The target is a tail fiber assembly protein from Enterobacterales.

Target sequence: MTNYIYSANNNAFFPTSFIDAYSDFNLSDAVEVDDSVYLEFITPPVGKIRIAGGDGFPAWGDIPPLTKEQLVEQAGTKKQCLMAEATVSMAPLQDADDIGEATDEELAQLKAWKKYRVMLNRVDTSLGADAVWPTPPA

Starting minibinder sequence: MSLKEIEEIIKEELKKTVRLYIDFDKLISIVAASINDSDYREFAEELLEIMKILFSIAEILQSILERVRREQ

The two are predicted to dock like this:
């Protein structure tokens, strides 16, 4: 007795214990699968996705590489995140300077973060994976 | 409230729970396609924990449903 069926059209497993709950699914294509098949295919290996095999059983496929457009979007998101982190790191240093109480070390660190933000702003994210990133202050 | 009315409520909650279970299975496949290695493993493990909880809830609801049916 199997505990799971797999539907290639849905690319999904359906526990047989709850068959009364599936009235909204077309499962006419479903096949019985061993528990070991279920357990293997519910957590893809890194770099893989579950796909419907030509035989009606689950199989592993490769995750498609990111497009240039997607890599540009990722670079844009990275730039936004690094700018936000720099601004957070600067805030207490800027407060100390604003009230005339910054130490020499705090002034040096503030200047280093300001230089980093200037360099970040100049990063060309349209280069996607080839974008060149500055190193944050220590 | 009659046993018949109780049965219908429990059946409806079972359907909702199982729908969530199936939806989370599909979400793991989408996550695998969308997220890099380190973030994927941690996120996938959290989704699997949710699925285990939903499966357990569904088992309890099914057991209650069978008990209510026997008492009618």
């Amino acid at each position: 007795m199997t505990n799971y069926i797999y539907s290639a059209n849905n690319n999904a497993f359906f526990p047989t214990s709850f068959i009364d709950a599936y009235s909204d699914f077309n499962l006419s294509d479903a096949v019985e699968v061993d528990d070991s098949v279920y357990l293997e295919f519910i957590t893809p290996p890194v770099g893989k996705i579950r796909i419907a095999g030509g035989d009606g059983f689950p199989a592993w496929g490769d995750i498609p590489p990111l497009t240039k457009e997607q890599l540009v979007e990722q670079a844009g998101t990275k730039k936004q995140c690094l700018m936000a982190e720099a601004t957070v790191s600067m805030a207490p240093l800027q407060d100390a300077d604003d009230i005339g109480e910054a130490t020499d070390e705090e002034l040096a660190q503030l200047k280093a973060w300001k230089k980093y933000r200037v360099m970040l702003n100049r990063v060309d994210t349209s280069l996607g994976a080839d974008a060149v990133w500055p190193t944050p202050p220590a | 409230m009659s046993l018949k009315e109780i049965e219908e409520i429990i059946k409806e909650e079972l359907k909702k729970t199982v729908r969530l279970y199936i939806d989370f299975d599909k979400l793991i496949s989408i996550v695998a396609a969308s997220i890099n290695d380190s973030d994927y493993r941690e996120f996938a493990e959290e989704l699997l924990e949710i699925m285990k909880i939903l499966f357990s809830i569904a088992e309890i609801l099914q057991s209650i449903l069978e008990r209510v049916r026997r008492e009618q």

All structures and effects on binding described here come from computation, not experiment.

## Mutant 1: K26R

Lys26, in the binder's first helix, only grazes target Asn10 and Ala12. Relative to the starting design, K26R makes the predicted interaction neither stronger nor weaker. Arginine keeps the positive charge and just brushes Asn10, so the position probably lies too far toward the rim for this exchange to matter. The starting design remains the current lead.

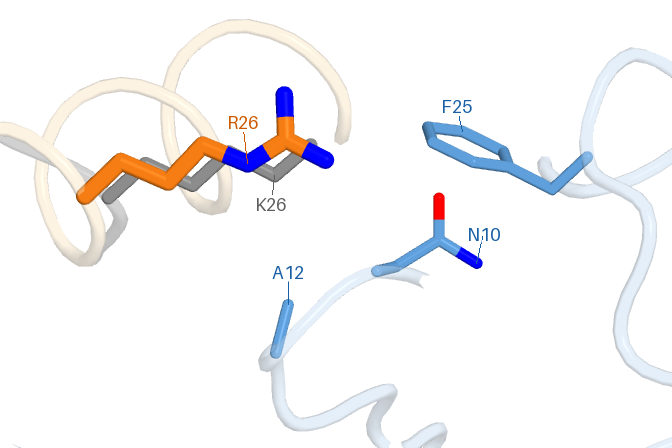
K26R beside target Asn10, Ala12 and Phe25, with the old side chain in gray, the new one in orange and target residues in blue. In every panel, a dashed line is a polar contact in that particular model; the text counts only contacts that most of the models share.

## Mutant 2: A58Q

Ala58, in the binder's second helix, rests against target Phe18. For the A58Q variant, predicted affinity falls relative to the current lead. The mutant cannot be placed reliably on the target, so its contacts are unknown. A plausible reading is that the aromatic ring leaves room for a methyl group but not for a long polar side chain. Ala58 stays.

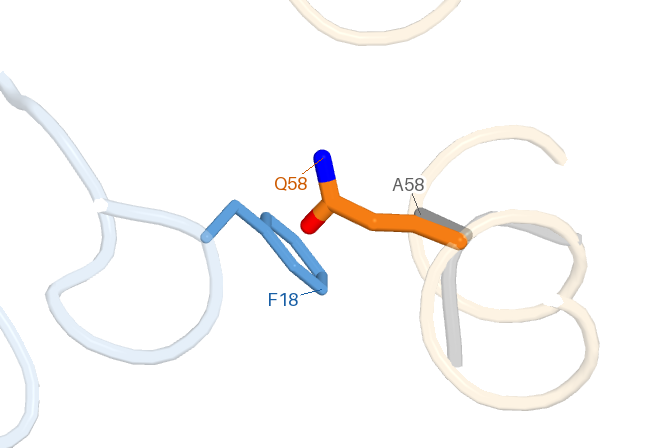
A58Q laid onto the earlier design's pose, next to target Phe18.

## Mutant 3: S29Q

Ser29, in the binder's first helix, scarcely reaches target Ile49 and Arg50. S29Q likely favors complex formation, and by a large margin. Glutamine lies against target Pro44 and Arg50 and forms a hydrogen bond with the Arg50 backbone. Binder Asp25 and Asn36 also gain hydrogen bonds, to the backbone of target Phe13 and Gly47 respectively. The longer side chain appears to span a gap that serine cannot, helping to seat the helix against the target's strands. This mutant becomes the current lead.

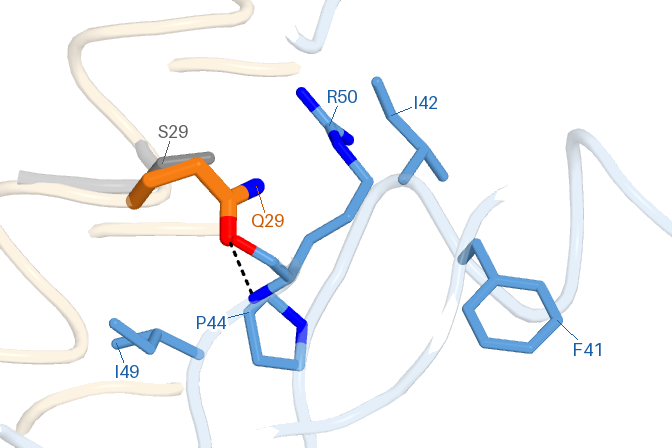
S29Q among target Phe41, Ile42, Pro44, Ile49 and Arg50.

## Mutant 4: D25Q

One helical turn away, binder Asp25 forms a salt bridge with target Arg50, touches Ile42 and hydrogen-bonds to the Phe13 backbone. The computed verdict on D25Q is a gain. Glutamine gives up the salt bridge but keeps the backbone bond, and it now fits against target Ala12 and Phe13 as well as Ile42. A neutral amide costs less to remove from water than a carboxylate, which may suit these largely nonpolar neighbors better than an ion pair does. D25Q joins S29Q in the current lead.

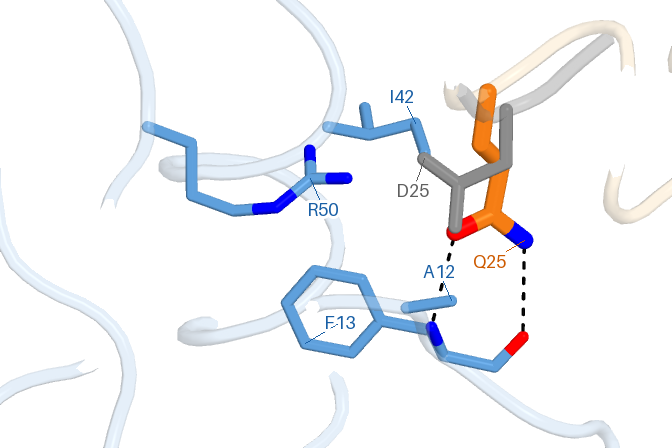
D25Q with target Ala12, Phe13, Ile42 and Arg50.

## Mutant 5: I22L

Ile22, in the binder's first helix, sits against target Phe14 and Phe25. The binder bearing I22L is predicted to perform like the current lead. Leucine meets the same two rings, suggesting that this patch accepts an aliphatic side chain of this size wherever it branches. The substitution is not kept.

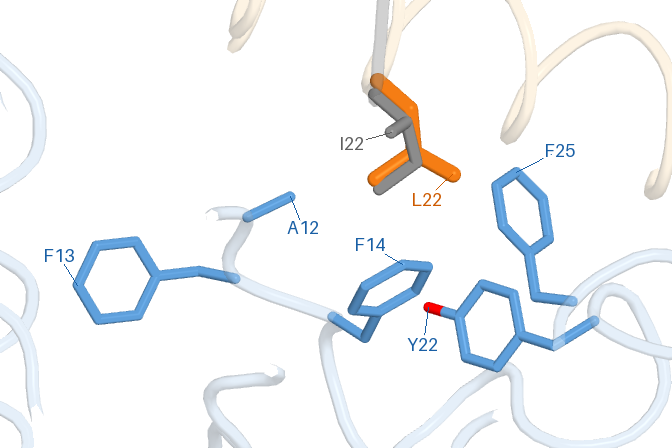
I22L near target Ala12, Phe13, Phe14, Tyr22 and Phe25.

## Mutant 6: I22L+F55H+A58G

This mutant combines I22L with two substitutions in the binder's second helix, where Phe55 touches target Pro15 and Phe18, and Ala58 touches Phe18. What I22L+F55H+A58G produces in the model is essentially unaltered binding. Leu22 keeps both its aromatic partners, His55 retains the contacts of phenylalanine and adds target Tyr4, and Gly58 all but loses Phe18. Small gains and losses could be cancelling, but shrinking position 58 seems better tolerated than enlarging it. None of the three is carried forward here.

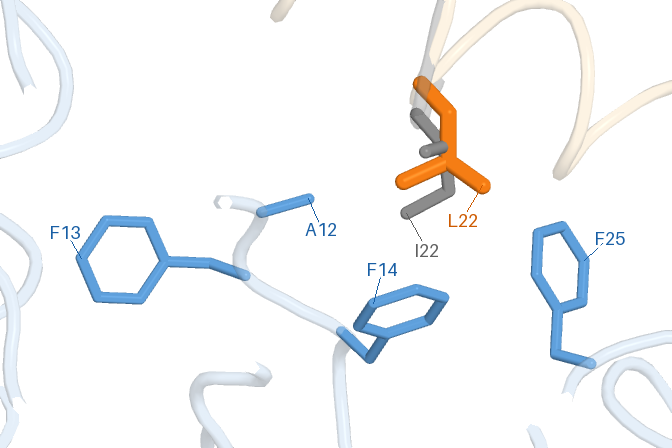
I22L, from the triple mutant, with target Ala12, Phe13, Phe14 and Phe25.

## Mutant 7: F55H

Here the only change is to binder Phe55, the ring that lies against target Pro15 and Phe18. Compared with the current lead, F55H leaves the predicted interaction about as strong as before. Histidine touches both residues, so a smaller, more polar ring seems able to cover this surface. The lead retains Phe55.

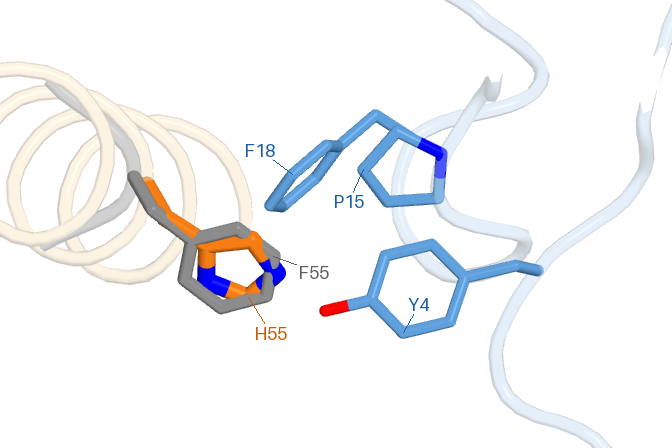
F55H beside target Tyr4, Pro15 and Phe18.

## Mutant 8: Q29Y+D37I+F55L

Binder Gln29 contacts target Pro44 and Arg50 and bonds to the Arg50 backbone. Asp37, in the loop between the binder's helices, touches target Val46, while Phe55 covers Pro15 and Phe18. For the Q29Y+D37I+F55L variant, predicted affinity falls steeply.

Tyr29 lies against target Pro44 and Ile49 without the backbone bond, Ile37 still touches Val46, and Leu55 only skims Tyr4, Pro15 and Phe18. Losing the amide at 29 and losing the flat ring at 55 are both plausible causes, though no substitution can be singled out. All three are discarded.

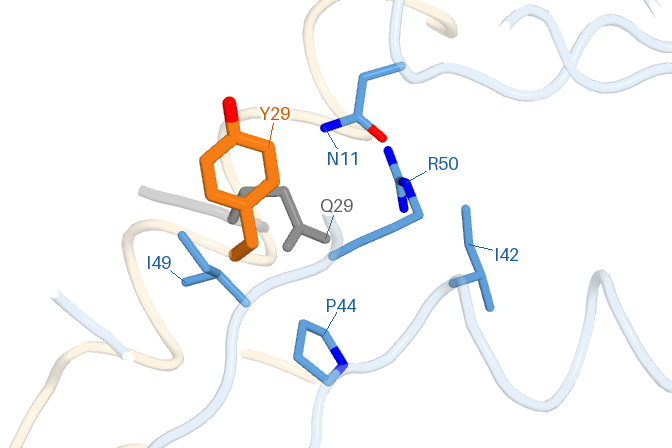
Q29Y, from the triple mutant, among target Asn11, Ile42, Pro44, Ile49 and Arg50.

## Mutant 9: R19Y+Y40F+E59P

Arg19, in the binder's first helix, leans on target Phe25. In the second helix, Tyr40 touches target Pro44 and hydrogen-bonds to its backbone, and Glu59 touches Phe18. R19Y+Y40F+E59P likely disfavors complex formation, and strongly so.

Tyr19 keeps target Phe25 and gains a hydrogen bond to Asp24. Phe40, lacking a hydroxyl, loses the Pro44 bond and shifts to Thr43, while Pro59 still meets Phe18. Proline has no backbone NH and tends to distort a helix, which makes it a suspect, but the three effects are not separated. The current lead is unchanged.

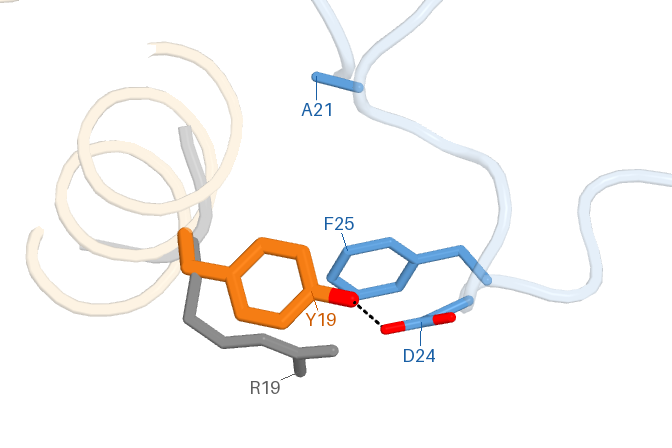
R19Y, from the triple mutant, with target Ala21, Asp24 and Phe25.

## Mutant 10: L48W

Leu48, in the binder's second helix, makes a hydrophobic contact with target Ile42. The computed verdict on L48W is neutral. Tryptophan keeps that contact and extends to target Tyr38. There appears to be room for a large ring, but filling it brings no predicted benefit, and Leu48 stays.

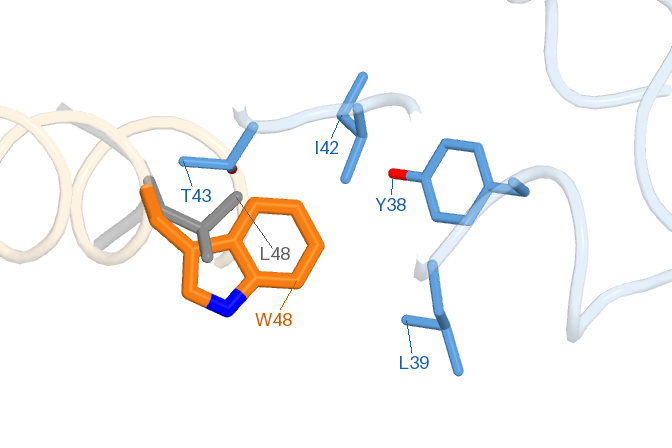
L48W near target Tyr38, Leu39, Ile42 and Thr43.

## Mutant 11: Q25R

Binder Gln25 nestles among target Ala12, Phe13 and Ile42 and bonds to the Phe13 backbone. The binder bearing Q25R is predicted to underperform the current lead by a wide margin. No trustworthy bound arrangement emerges. Arginine may be too long for the site, and it would bring a positive charge close to target Arg50. Of the three residues tried here, the neutral one fares best, and Gln25 is retained.

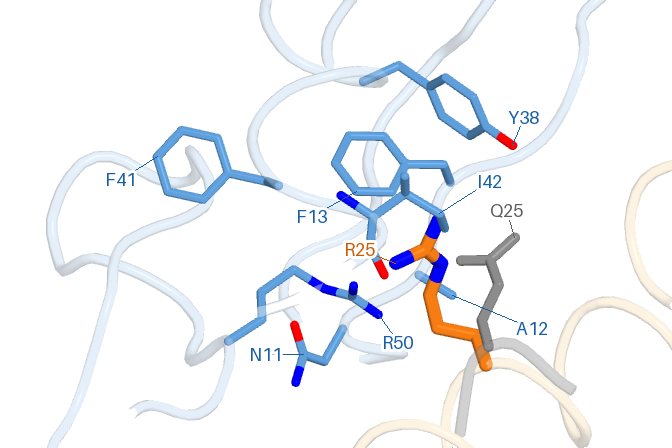
Q25R laid onto the earlier design's pose, among target Asn11, Ala12, Phe13, Tyr38, Phe41, Ile42 and Arg50.

## Mutant 12: V18A+A33I+F55H

In the binder's first helix, Val18 touches target Phe18, Ala21 and Tyr22, while Ala33 hardly reaches Ile49 and Ile63. In the second, Phe55 covers target Pro15 and Phe18. What V18A+A33I+F55H produces is tighter predicted binding.

Ala18 keeps target Phe18 and Tyr22 but releases Ala21, Ile33 settles against both target isoleucines, and His55 preserves the ring's contacts. Nearby, binder Leu14 gains target Phe18, and binder Lys15 trades a hydrogen bond to Ser23 for a salt bridge with Asp24. Since F55H alone is neutral, the gain may come from a closer fit at 18, added hydrophobic contact at 33, or the combination. All three substitutions enter the current lead.

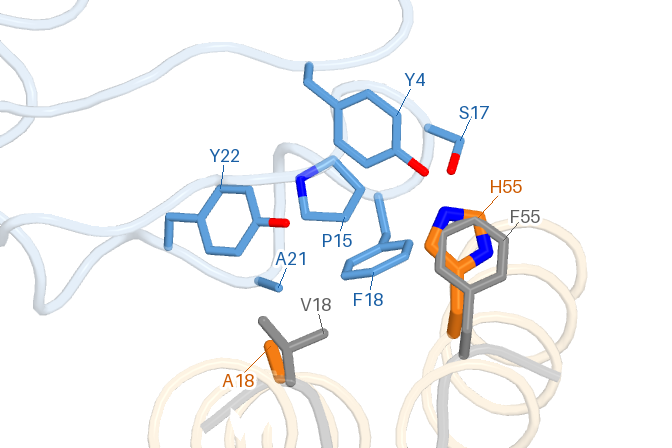
V18A and F55H, from the triple mutant, with target Tyr4, Pro15, Ser17, Phe18, Ala21 and Tyr22.

## Mutant 13: I22L

In the new lead, binder Ile22 still rests on target Phe14 and Phe25. In this setting, I22L makes the predicted interaction neither stronger nor weaker. Leucine adds target Tyr22 to the two rings, while a few contacts elsewhere slip away. The two isomers again look interchangeable, and Ile22 stays.

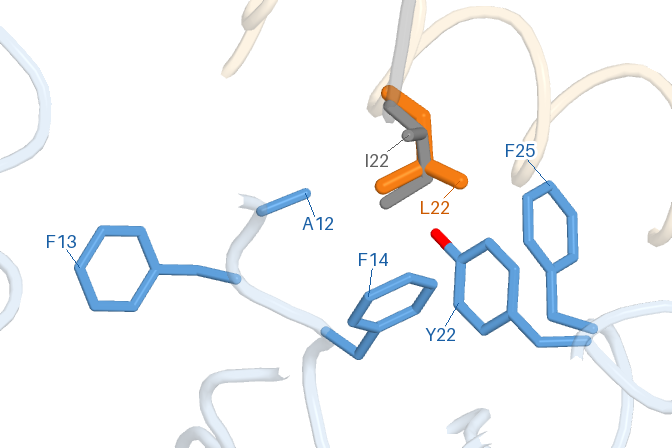
I22L in the new lead, near target Ala12, Phe13, Phe14, Tyr22 and Phe25.

## Mutant 14: I33R

Binder Ile33 lies against target Ile49 and Ile63. For the I33R variant, predicted affinity stays level. Arginine keeps Ile49, perhaps through its aliphatic stem, but loses Ile63, and binder Asn36 loses its bond to the target's Gly47 backbone. Binder Ile28 and Asp37 pick up target Pro44 and Val46, which may compensate. A fully hydrophobic residue thus seems unnecessary at 33, though the lead keeps isoleucine.

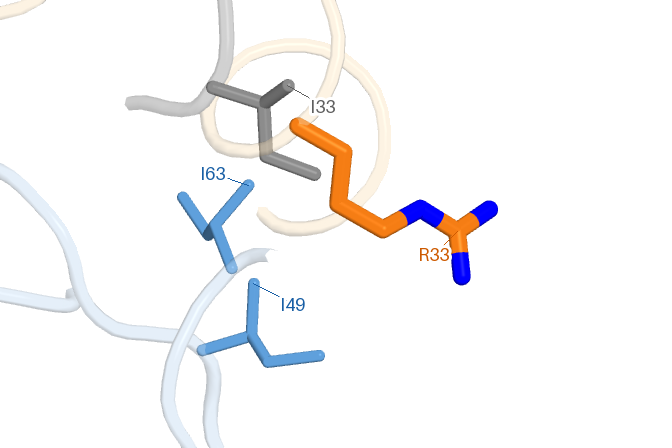
I33R beside target Ile49 and Ile63.

## Mutant 15: Y40F

Binder Tyr40 lays its ring on target Pro44 and hydrogen-bonds to that residue's backbone. Y40F likely leaves complex formation unaffected. Phenylalanine keeps the proline contact without the bond, so the hydroxyl appears dispensable. Although the lead has changed since, this also points toward R19Y or E59P as the source of the loss in mutant 9. Tyr40 is kept.

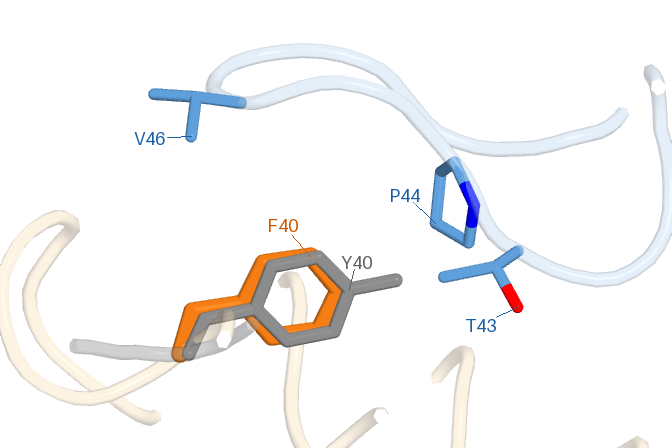
Y40F with target Thr43, Pro44 and Val46.

## Mutant 16: L14I

Leu14, in the binder's first helix, touches target Phe18 and Ala21. The computed verdict on L14I is neutral. Isoleucine makes only glancing contact with either, and binder Gln62 also loses target Phe18, suggesting that these outlying contacts contribute little. The substitution is not adopted.

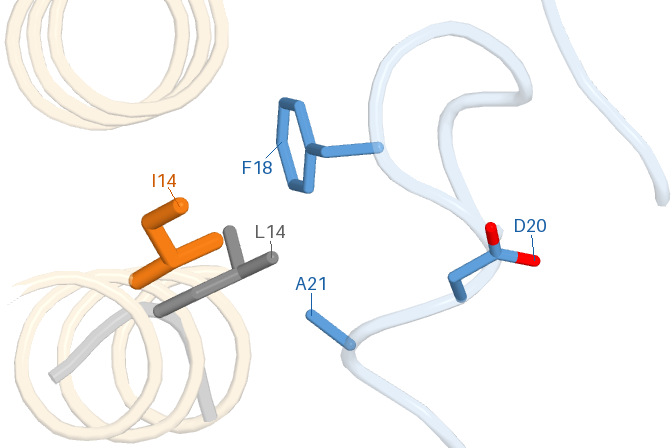
L14I near target Phe18, Asp20 and Ala21.

## The final design and what the target wants

The best design overall is mutant 12, which carries V18A+D25Q+S29Q+A33I+F55H. It is predicted to bind far better than the starting design, with a confidently modelled interface.

Final sequence: MSLKEIEEIIKEELKKTARLYIDFQKLIQIVAISINDSDYREFAEELLEIMKILHSIAEILQSILERVRREQ

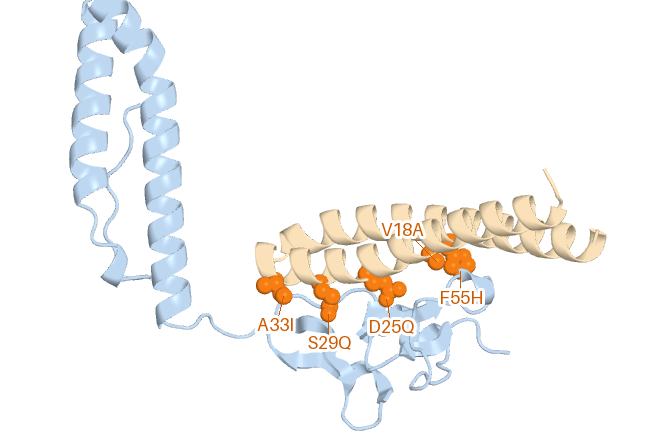
The whole final complex, with the target in pale blue, the binder in pale orange and the side chains that differ from the start as orange spheres.

Above all, the predictions favor glutamine at binder positions 25 and 29, where neutral amides hydrogen-bond to the backbone of target Phe13 and Arg50 while fitting against the surrounding side chains. These are the only substitutions that improve predicted binding on their own.

Around them, the predictions favor moderate, mostly nonpolar contacts. Binder position 22 takes isoleucine or leucine against target Phe14 and Phe25. Target Phe18 is met by alanines at binder positions 18 and 58 and by a flat ring, histidine or phenylalanine, at 55. Either tyrosine or phenylalanine at binder position 40 covers target Pro44, and leucine at 48 suffices for Ile42. Isoleucine and arginine serve equally at 33, beside target Ile49. Binder Tyr21, which bonds to target Tyr38, and Lys15, which pairs with Asp24, also take part, although neither is tested.

The clearest things to avoid are arginine at binder position 25 and a long side chain such as glutamine at 58. Tyrosine at 29, leucine at 55 and proline at 59 also merit caution on chemical grounds, but each appears only within a triple mutant, so its own predicted cost remains uncertain.